A methionine on one of the target's helices lay in the middle of the binding site, with greasy side chains around it, a tyrosine farther along the helix and a proline-containing loop alongside. The target was Mycobacterial persistence regulator A from Sphingobacterium, possibly a single domain of it, and the binder was an 82-residue helical minibinder. All structures and effects on binding described here were computed, not measured.

Target sequence: MNQKKIFICDDDKGITDMLELVLEYYGFAPIVETDSVNAFEKIRESKPDLIIVDLWMPIISGDQLIRKIRNSDELKNIFILCISASRDGEEVASGAGADLFLPKPFDMDELITIIKQAIPEQ

Starting binder: SEAERRQLRRLKKVAFNFIDKIEEDARELVRKKGLKKPEKESQERLRILRKQVKETKSNDFIIKVLFEKLFELKKYVAKLAQ

Predicted starting complex, target first:
Amino acid sequence: MNQKKIFICDDDKGITDMLELVLEYYGFAPIVETDSVNAFEKIRESKPDLIIVDLWMPIISGDQLIRKIRNSDELKNIFILCISASRDGEEVASGAGADLFLPKPFDMDELITIIKQAIPEQ
Amino acid sequence: SEAERRQLRRLKKVAFNFIDKIEEDARELVRKKGLKKPEKESQERLRILRKQVKETKSNDFIIKVLFEKLFELKKYVAKLAQ
């Protein structure tokens, strides 16, 4: 399978449903998880090429998830794009180990551009 | 083709669900913040978008035009709710 896998962890089902269809349209393989409790194991199982993580999620926050990913030898090098409505979210995301931060609300075409640049086609 | 029609129905379902959520969020602008004019403007924009989603037969139009407009409106409503 040469199709790039994009994991999306965000509890907003409207956004994740739309992103899933948009990513499919651009040739990516989206994997969606709206429940933060399940996210780490699903990431470990699927081993995506890029992870999109919403910073503000109930139970397990996005920064906690990012730190857990960075502490895993198997997963620590995966590109992590953090999204957040939080005003200080960029500092929190960077401190947790995200590669990039995109504030909510975000431009969809900007998101796709970031993904294409982070995991270019060969 | 049959596959294209199936995808069109899938895209429309997602668009309608997204519209429904924005309508809910727009009503909260009035309830929580008293923003009556922004709510009414958002609902009129959603009415137009719902009609466009209903009438289109183009997968590209939904992806490249309508989803962008819906996302922009969600951003507008979300920013007012902050």

That methionine, target M18, touched V14 and F18 from the binder's first helix and F67, L70 and F71 from its third. Binder D60, I63 and K64 gathered around target Y25, while binder R10, K74 and K75 formed salt bridges with target E24, D12 and D107, respectively. Each variant was built on and compared with the reference, meaning the best design up to that point.

The double mutant F18Y, K64T showed greatly diminished predicted binding. In the reference, binder F18 rested on target G14, I15 and M18, and binder K64 hydrogen-bonded to target Y25. The variant could not be placed reliably on the target. A hydroxyl in a nonpolar patch or a threonine too short to reach Y25 could have been responsible, and neither mutation was kept.

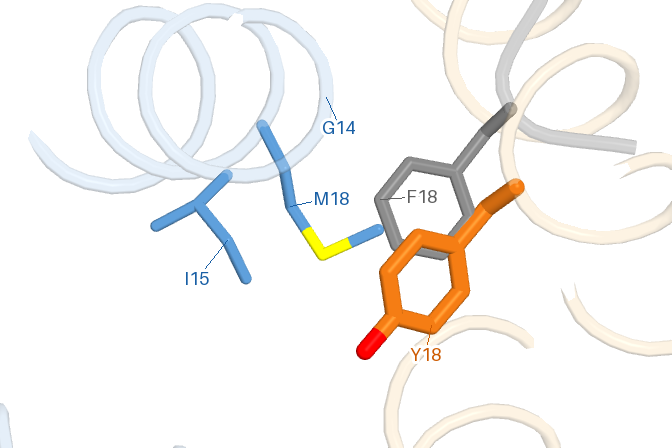
F18Y is shown with target G14, I15 and M18, with the old side chain in gray, the new one in orange and target residues in blue. These views use one predicted model apiece and draw its polar contacts as dashes; the description keeps to bonds found in a majority of the models.

With K79E in place, the binder was predicted to bind better, and this variant became the reference. Neither residue at this third-helix position made lasting contact with the target. Elsewhere, binder E68 gained a hydrogen bond to the backbone of target M108, while binder F67 and K75 lost their packing on target L21 and F106, respectively. These shifts did not clearly explain the gain.

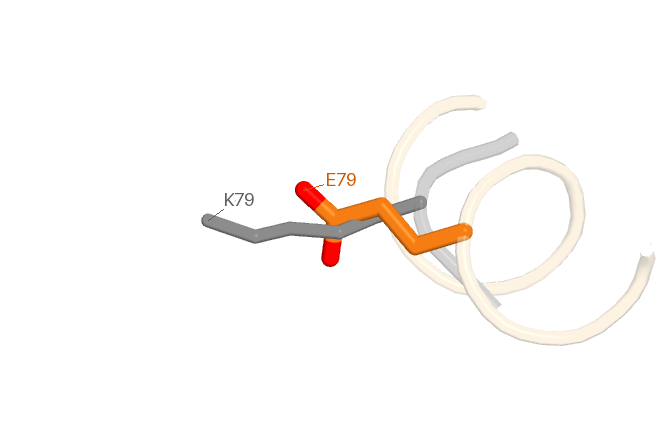
K79E is shown with no target residue near enough to be drawn.

Here E68Q raised predicted binding sharply. The binder's glutamate had hydrogen-bonded to the backbone of target M108, but sat close to the like charge of target D107. Glutamine bonded to the backbone of both F106 and M108, and binder F67 and F71 picked up packing nearby. A neutral amide can both donate and accept hydrogen bonds, so it probably matched this loop while relieving the repulsion. E68Q was carried forward.

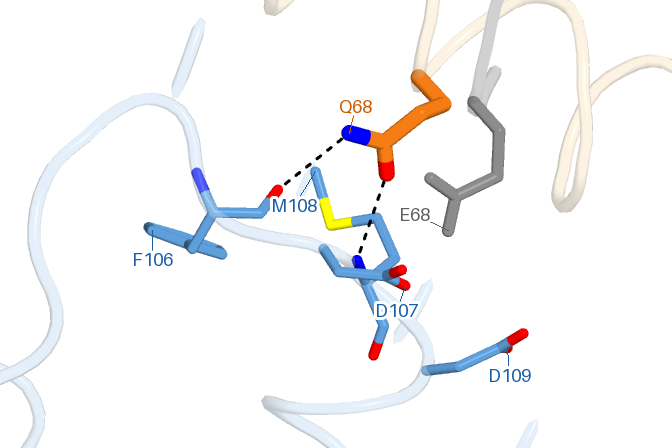
E68Q is shown with target F106, D107, M108 and D109.

Taken together, I63K and Q68H were expected to make binding far weaker than in the reference. Binder I63 had lain against target V22 and Y25, and binder Q68 had held the loop backbone, but the variant gave no dependable bound structure. Lysine may have brought charge onto a greasy surface, or histidine may have missed the amide's bonding geometry. Both were dropped.

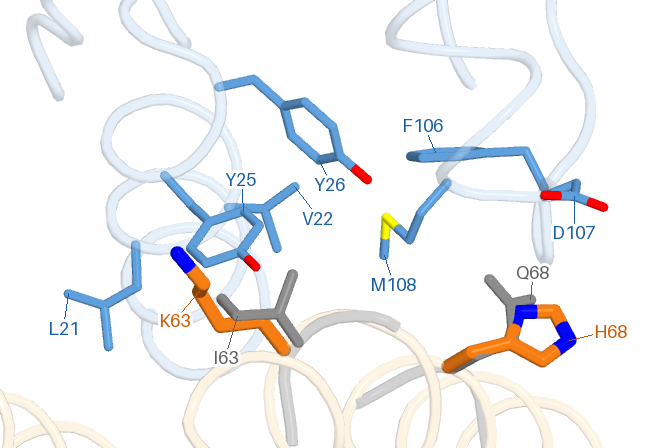
I63K and Q68H are laid onto the earlier design's pose, beside target L21, V22, Y25, Y26, F106, D107 and M108.

Mutant Q68Y had diminished binding in the prediction. The tyrosine leaned on target P105 and F106 but lacked glutamine's backbone hydrogen bonds, and binder F67 lost touch with target L21. New packing elsewhere, including binder Q7 and N59 on target Y25, did not compensate. Q68 stayed, its hydrogen bonds apparently worth more than a larger contact surface.

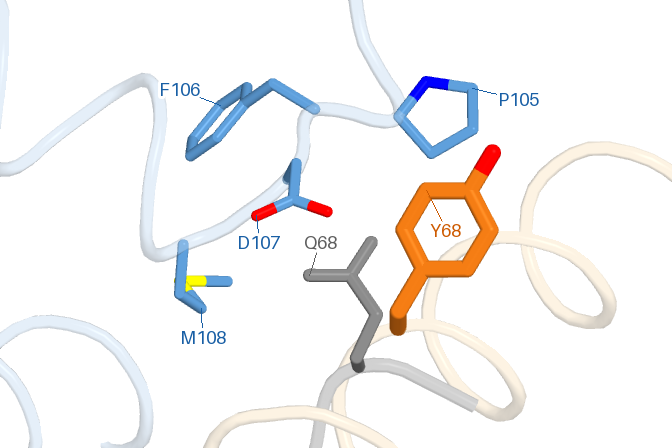
Q68Y is shown with target P105, F106, D107 and M108.

With I63V and K75M in place, the binder was modelled as binding far better, and both entered the reference. The smaller valine still touched target V22 and Y25. Binder K75 had packed against target K104 and P105, bringing positive charges together, and methionine kept that packing without the charge. Relief of repulsion was a plausible explanation, although neither mutation was tested alone and the credit could not be divided.

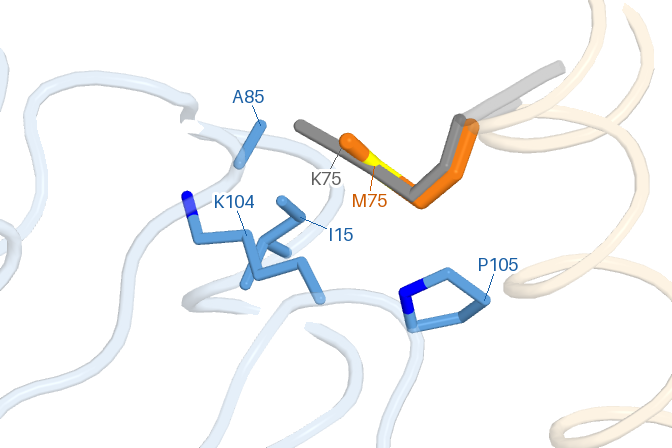
K75M is shown with target I15, A85, K104 and P105.

Here F67H and F71W lowered predicted binding steeply. Binder F67 had covered target M18, L21 and V22, while binder F71 reached from target I15 and M18 across to the loop around F106. No trustworthy placement emerged for the variant, which was set aside. Histidine's polarity, tryptophan's bulk or both may have disrupted this nonpolar center.

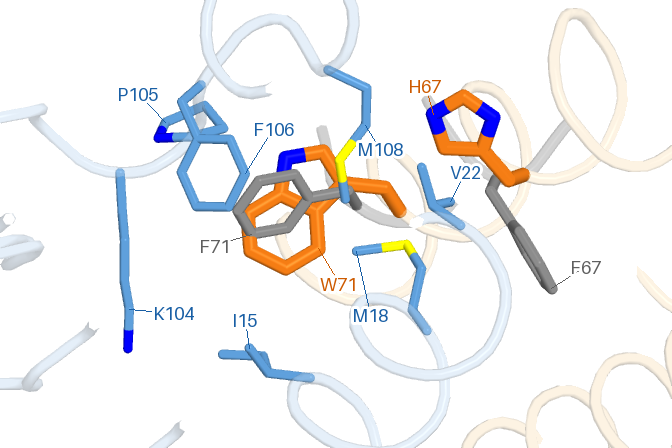
F67H and F71W are shown with target I15, M18, V22, K104, P105, F106 and M108.

Taken alone, the M75L variant was expected to bind about as tightly as the reference. Leucine met target K104 and P105 just as methionine had, suggesting that this spot did not depend on methionine's sulfur or its unbranched shape. The reference kept M75.

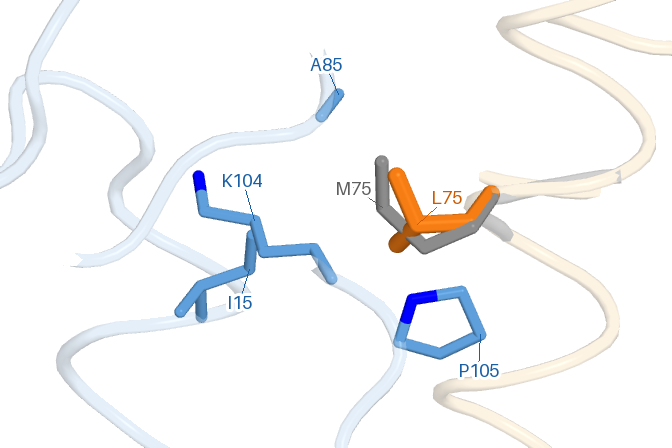
M75L is shown with target I15, A85, K104 and P105.

Mutant N59M preserved computed binding and was not adopted. Asparagine and methionine alike only grazed target Y25 from the binder's third helix. A more hydrophobic side chain generally helps when it becomes buried, and this peripheral position seemed to offer little chance of that.

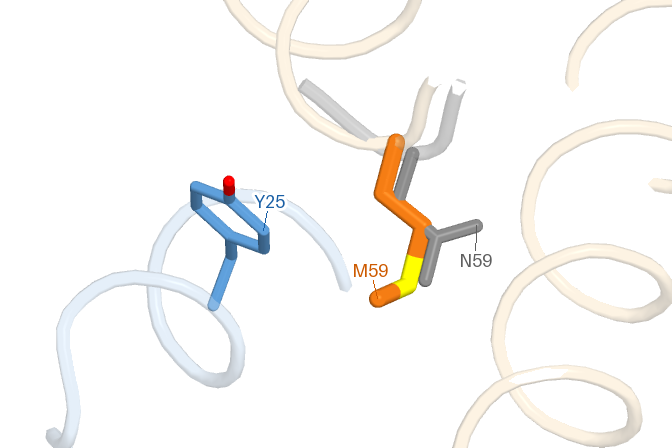
N59M is shown with target Y25.

With D60Y and F71W in place, the binder was predicted to bind far worse. Binder D60 had hydrogen-bonded to target Y25, which the new tyrosine merely brushed. W71 kept the phenylalanine's packing partners and added a hydrogen bond to the backbone of target F106. Binder K64 also gained bonds to target Y26 and D109, while binder F67 slipped off target L21.

Added contacts therefore did not guarantee a better design, and the pair was discarded. The lost aspartate bond or crowding by the larger ring might have outweighed them. Both variants carrying F71W fared badly, but each had a second mutation that could have been to blame.

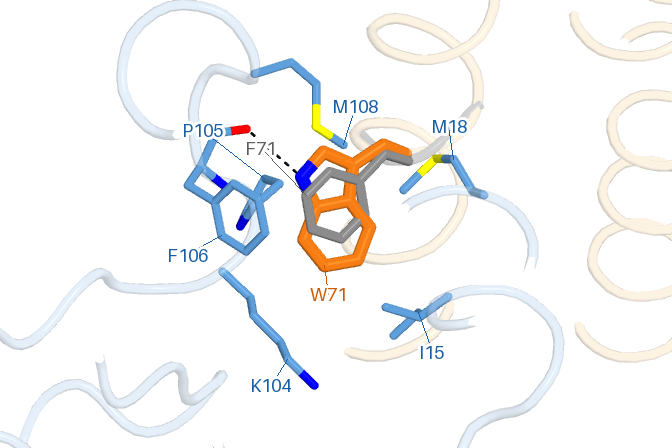
F71W is shown with target I15, M18, K104, P105, F106 and M108.

Here F18M and R45E kept predicted binding steady. Binder F18 had touched target G14 and M18, and its methionine replacement held only the latter. Position 45, on the binder's second helix, had no stable target contact with either charge. Unless the two effects cancelled, the ring at position 18 was dispensable. The reference was unchanged.

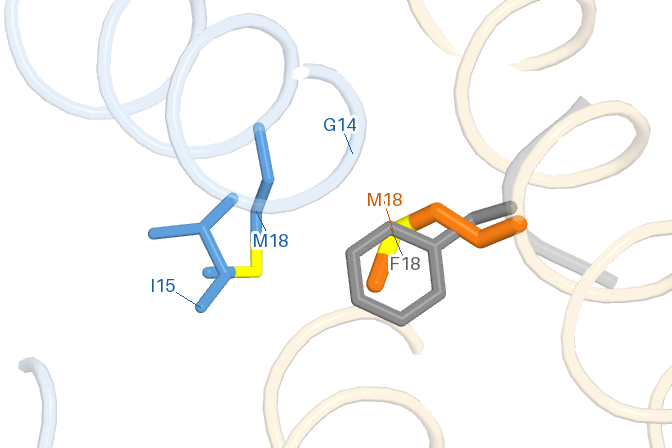
F18M is shown with target G14, I15 and M18.

On its own, the E72I variant was modelled as binding about as tightly as the reference, so E72 remained. Both side chains rested against target P105. Glutamate's methylene groups can supply modest nonpolar contact, which may be why isoleucine had little to add.

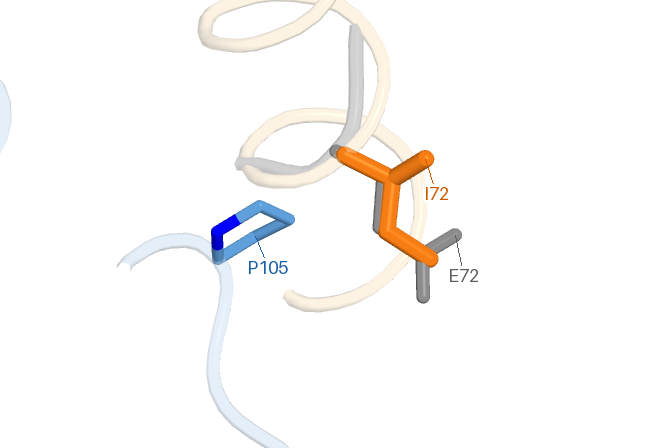
E72I is shown with target P105.

Mutant M75Y left predicted binding essentially unchanged. Tyrosine retained the contacts with target K104 and P105, reached target I15 and A85, and hydrogen-bonded to K104. Binder F18 also gained packing on I15. The contacts did not explain why this wider reach brought no benefit, but the position evidently tolerated uncharged side chains of quite different shapes. M75 was retained.

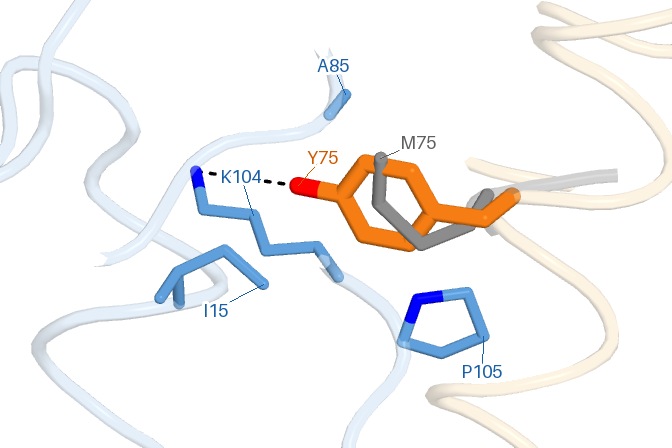
M75Y is shown with target I15, A85, K104 and P105.

With F67R in place, the binder was expected to bind far worse. Phenylalanine had sat on target M18, L21 and V22, whereas the arginine variant found no convincing bound arrangement and was dropped. Burying a charge means stripping away its water, and these nonpolar side chains probably offered nothing in return.

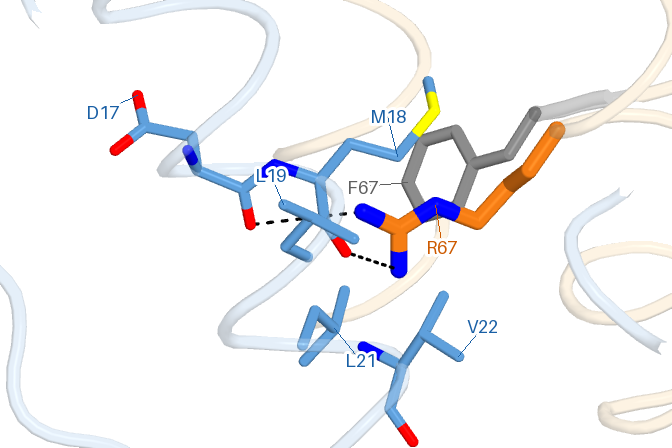
F67R is shown with target D17, M18, L19, L21 and V22.

Here F67M lowered computed binding. The new methionine still touched target M18 but no longer L21 or V22, and the binder's contacts around target Y25 rearranged. Being nonpolar was apparently not enough at this position, where a broad, rigid ring could cover surface that a slender, flexible chain did not. F67 stayed.

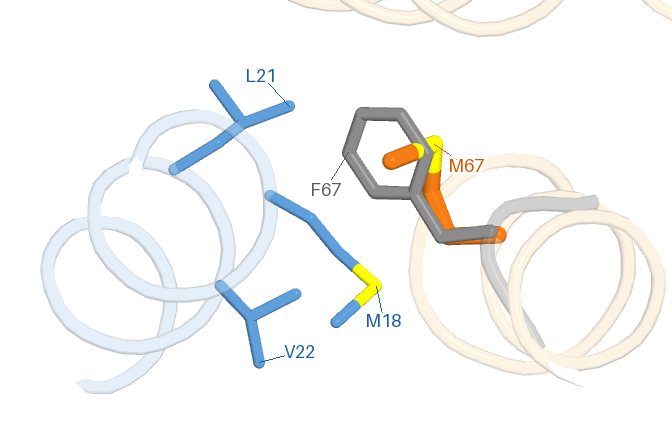
F67M is shown with target M18, L21 and V22.

Taken alone, the F18L variant was predicted to bind about as tightly as the reference and did not replace it. Leucine reproduced phenylalanine's packing against target G14 and M18. In agreement with the F18M variant, this suggested that a nonpolar side chain sufficed at binder position 18, aromatic or not.

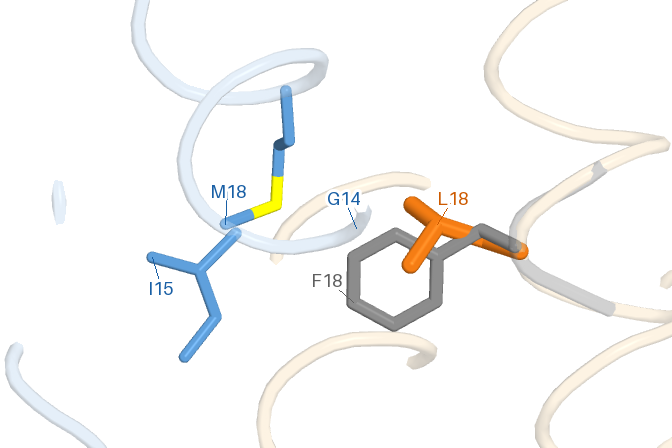
F18L is shown with target G14, I15 and M18.

The best design overall carried I63V, E68Q, K75M and K79E. It ranked far above the start, and its interface was predicted with confidence.

Final binder: SEAERRQLRRLKKVAFNFIDKIEEDARELVRKKGLKKPEKESQERLRILRKQVKETKSNDFIVKVLFQKLFELKMYVAELAQ

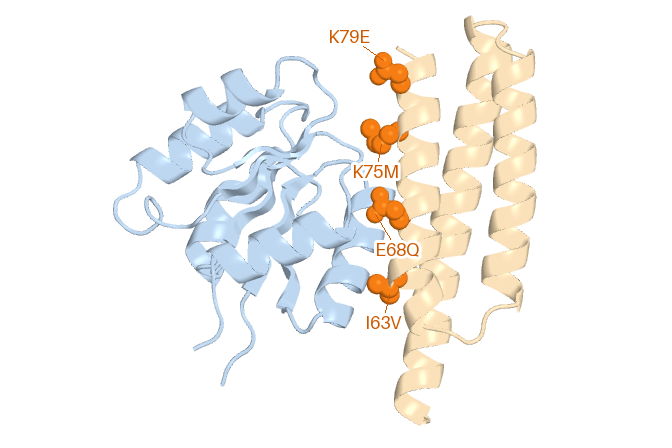
The final complex is shown with the target in pale blue, the binder in pale orange and the side chains that differ from the start as orange spheres.

The predictions favored a binder with a nonpolar center over target M18. Binder F67 covered that residue along with L21 and V22, and outperformed both methionine and arginine. Binder F71 bridged the target's helix and loop, though it was never changed alone. Beside this center, the loop backbone at target F106 and M108 was best served by a neutral hydrogen-bonding amide, binder Q68.

Around these positions, the favored design placed a small nonpolar residue, V63, against target V22 and Y25, and an uncharged one at position 75 beside target K104, where methionine, leucine and tyrosine did equally well. Binder position 18 accepted phenylalanine, leucine and probably methionine, while the mutations at 59 and 72 made little difference. At the rim, binder D60 hydrogen-bonded to target Y25, and binder R10 and K74 paired with target E24 and D12, although their separate contributions went untested.

The predictions argued against charge or reduced coverage at binder position 67, and against an acid or a bulky ring at 68. They also gave reason for caution with F18Y, D60Y, I63K, K64T, F67H, Q68H, F71W and a lysine at 75, each judged only alongside another change.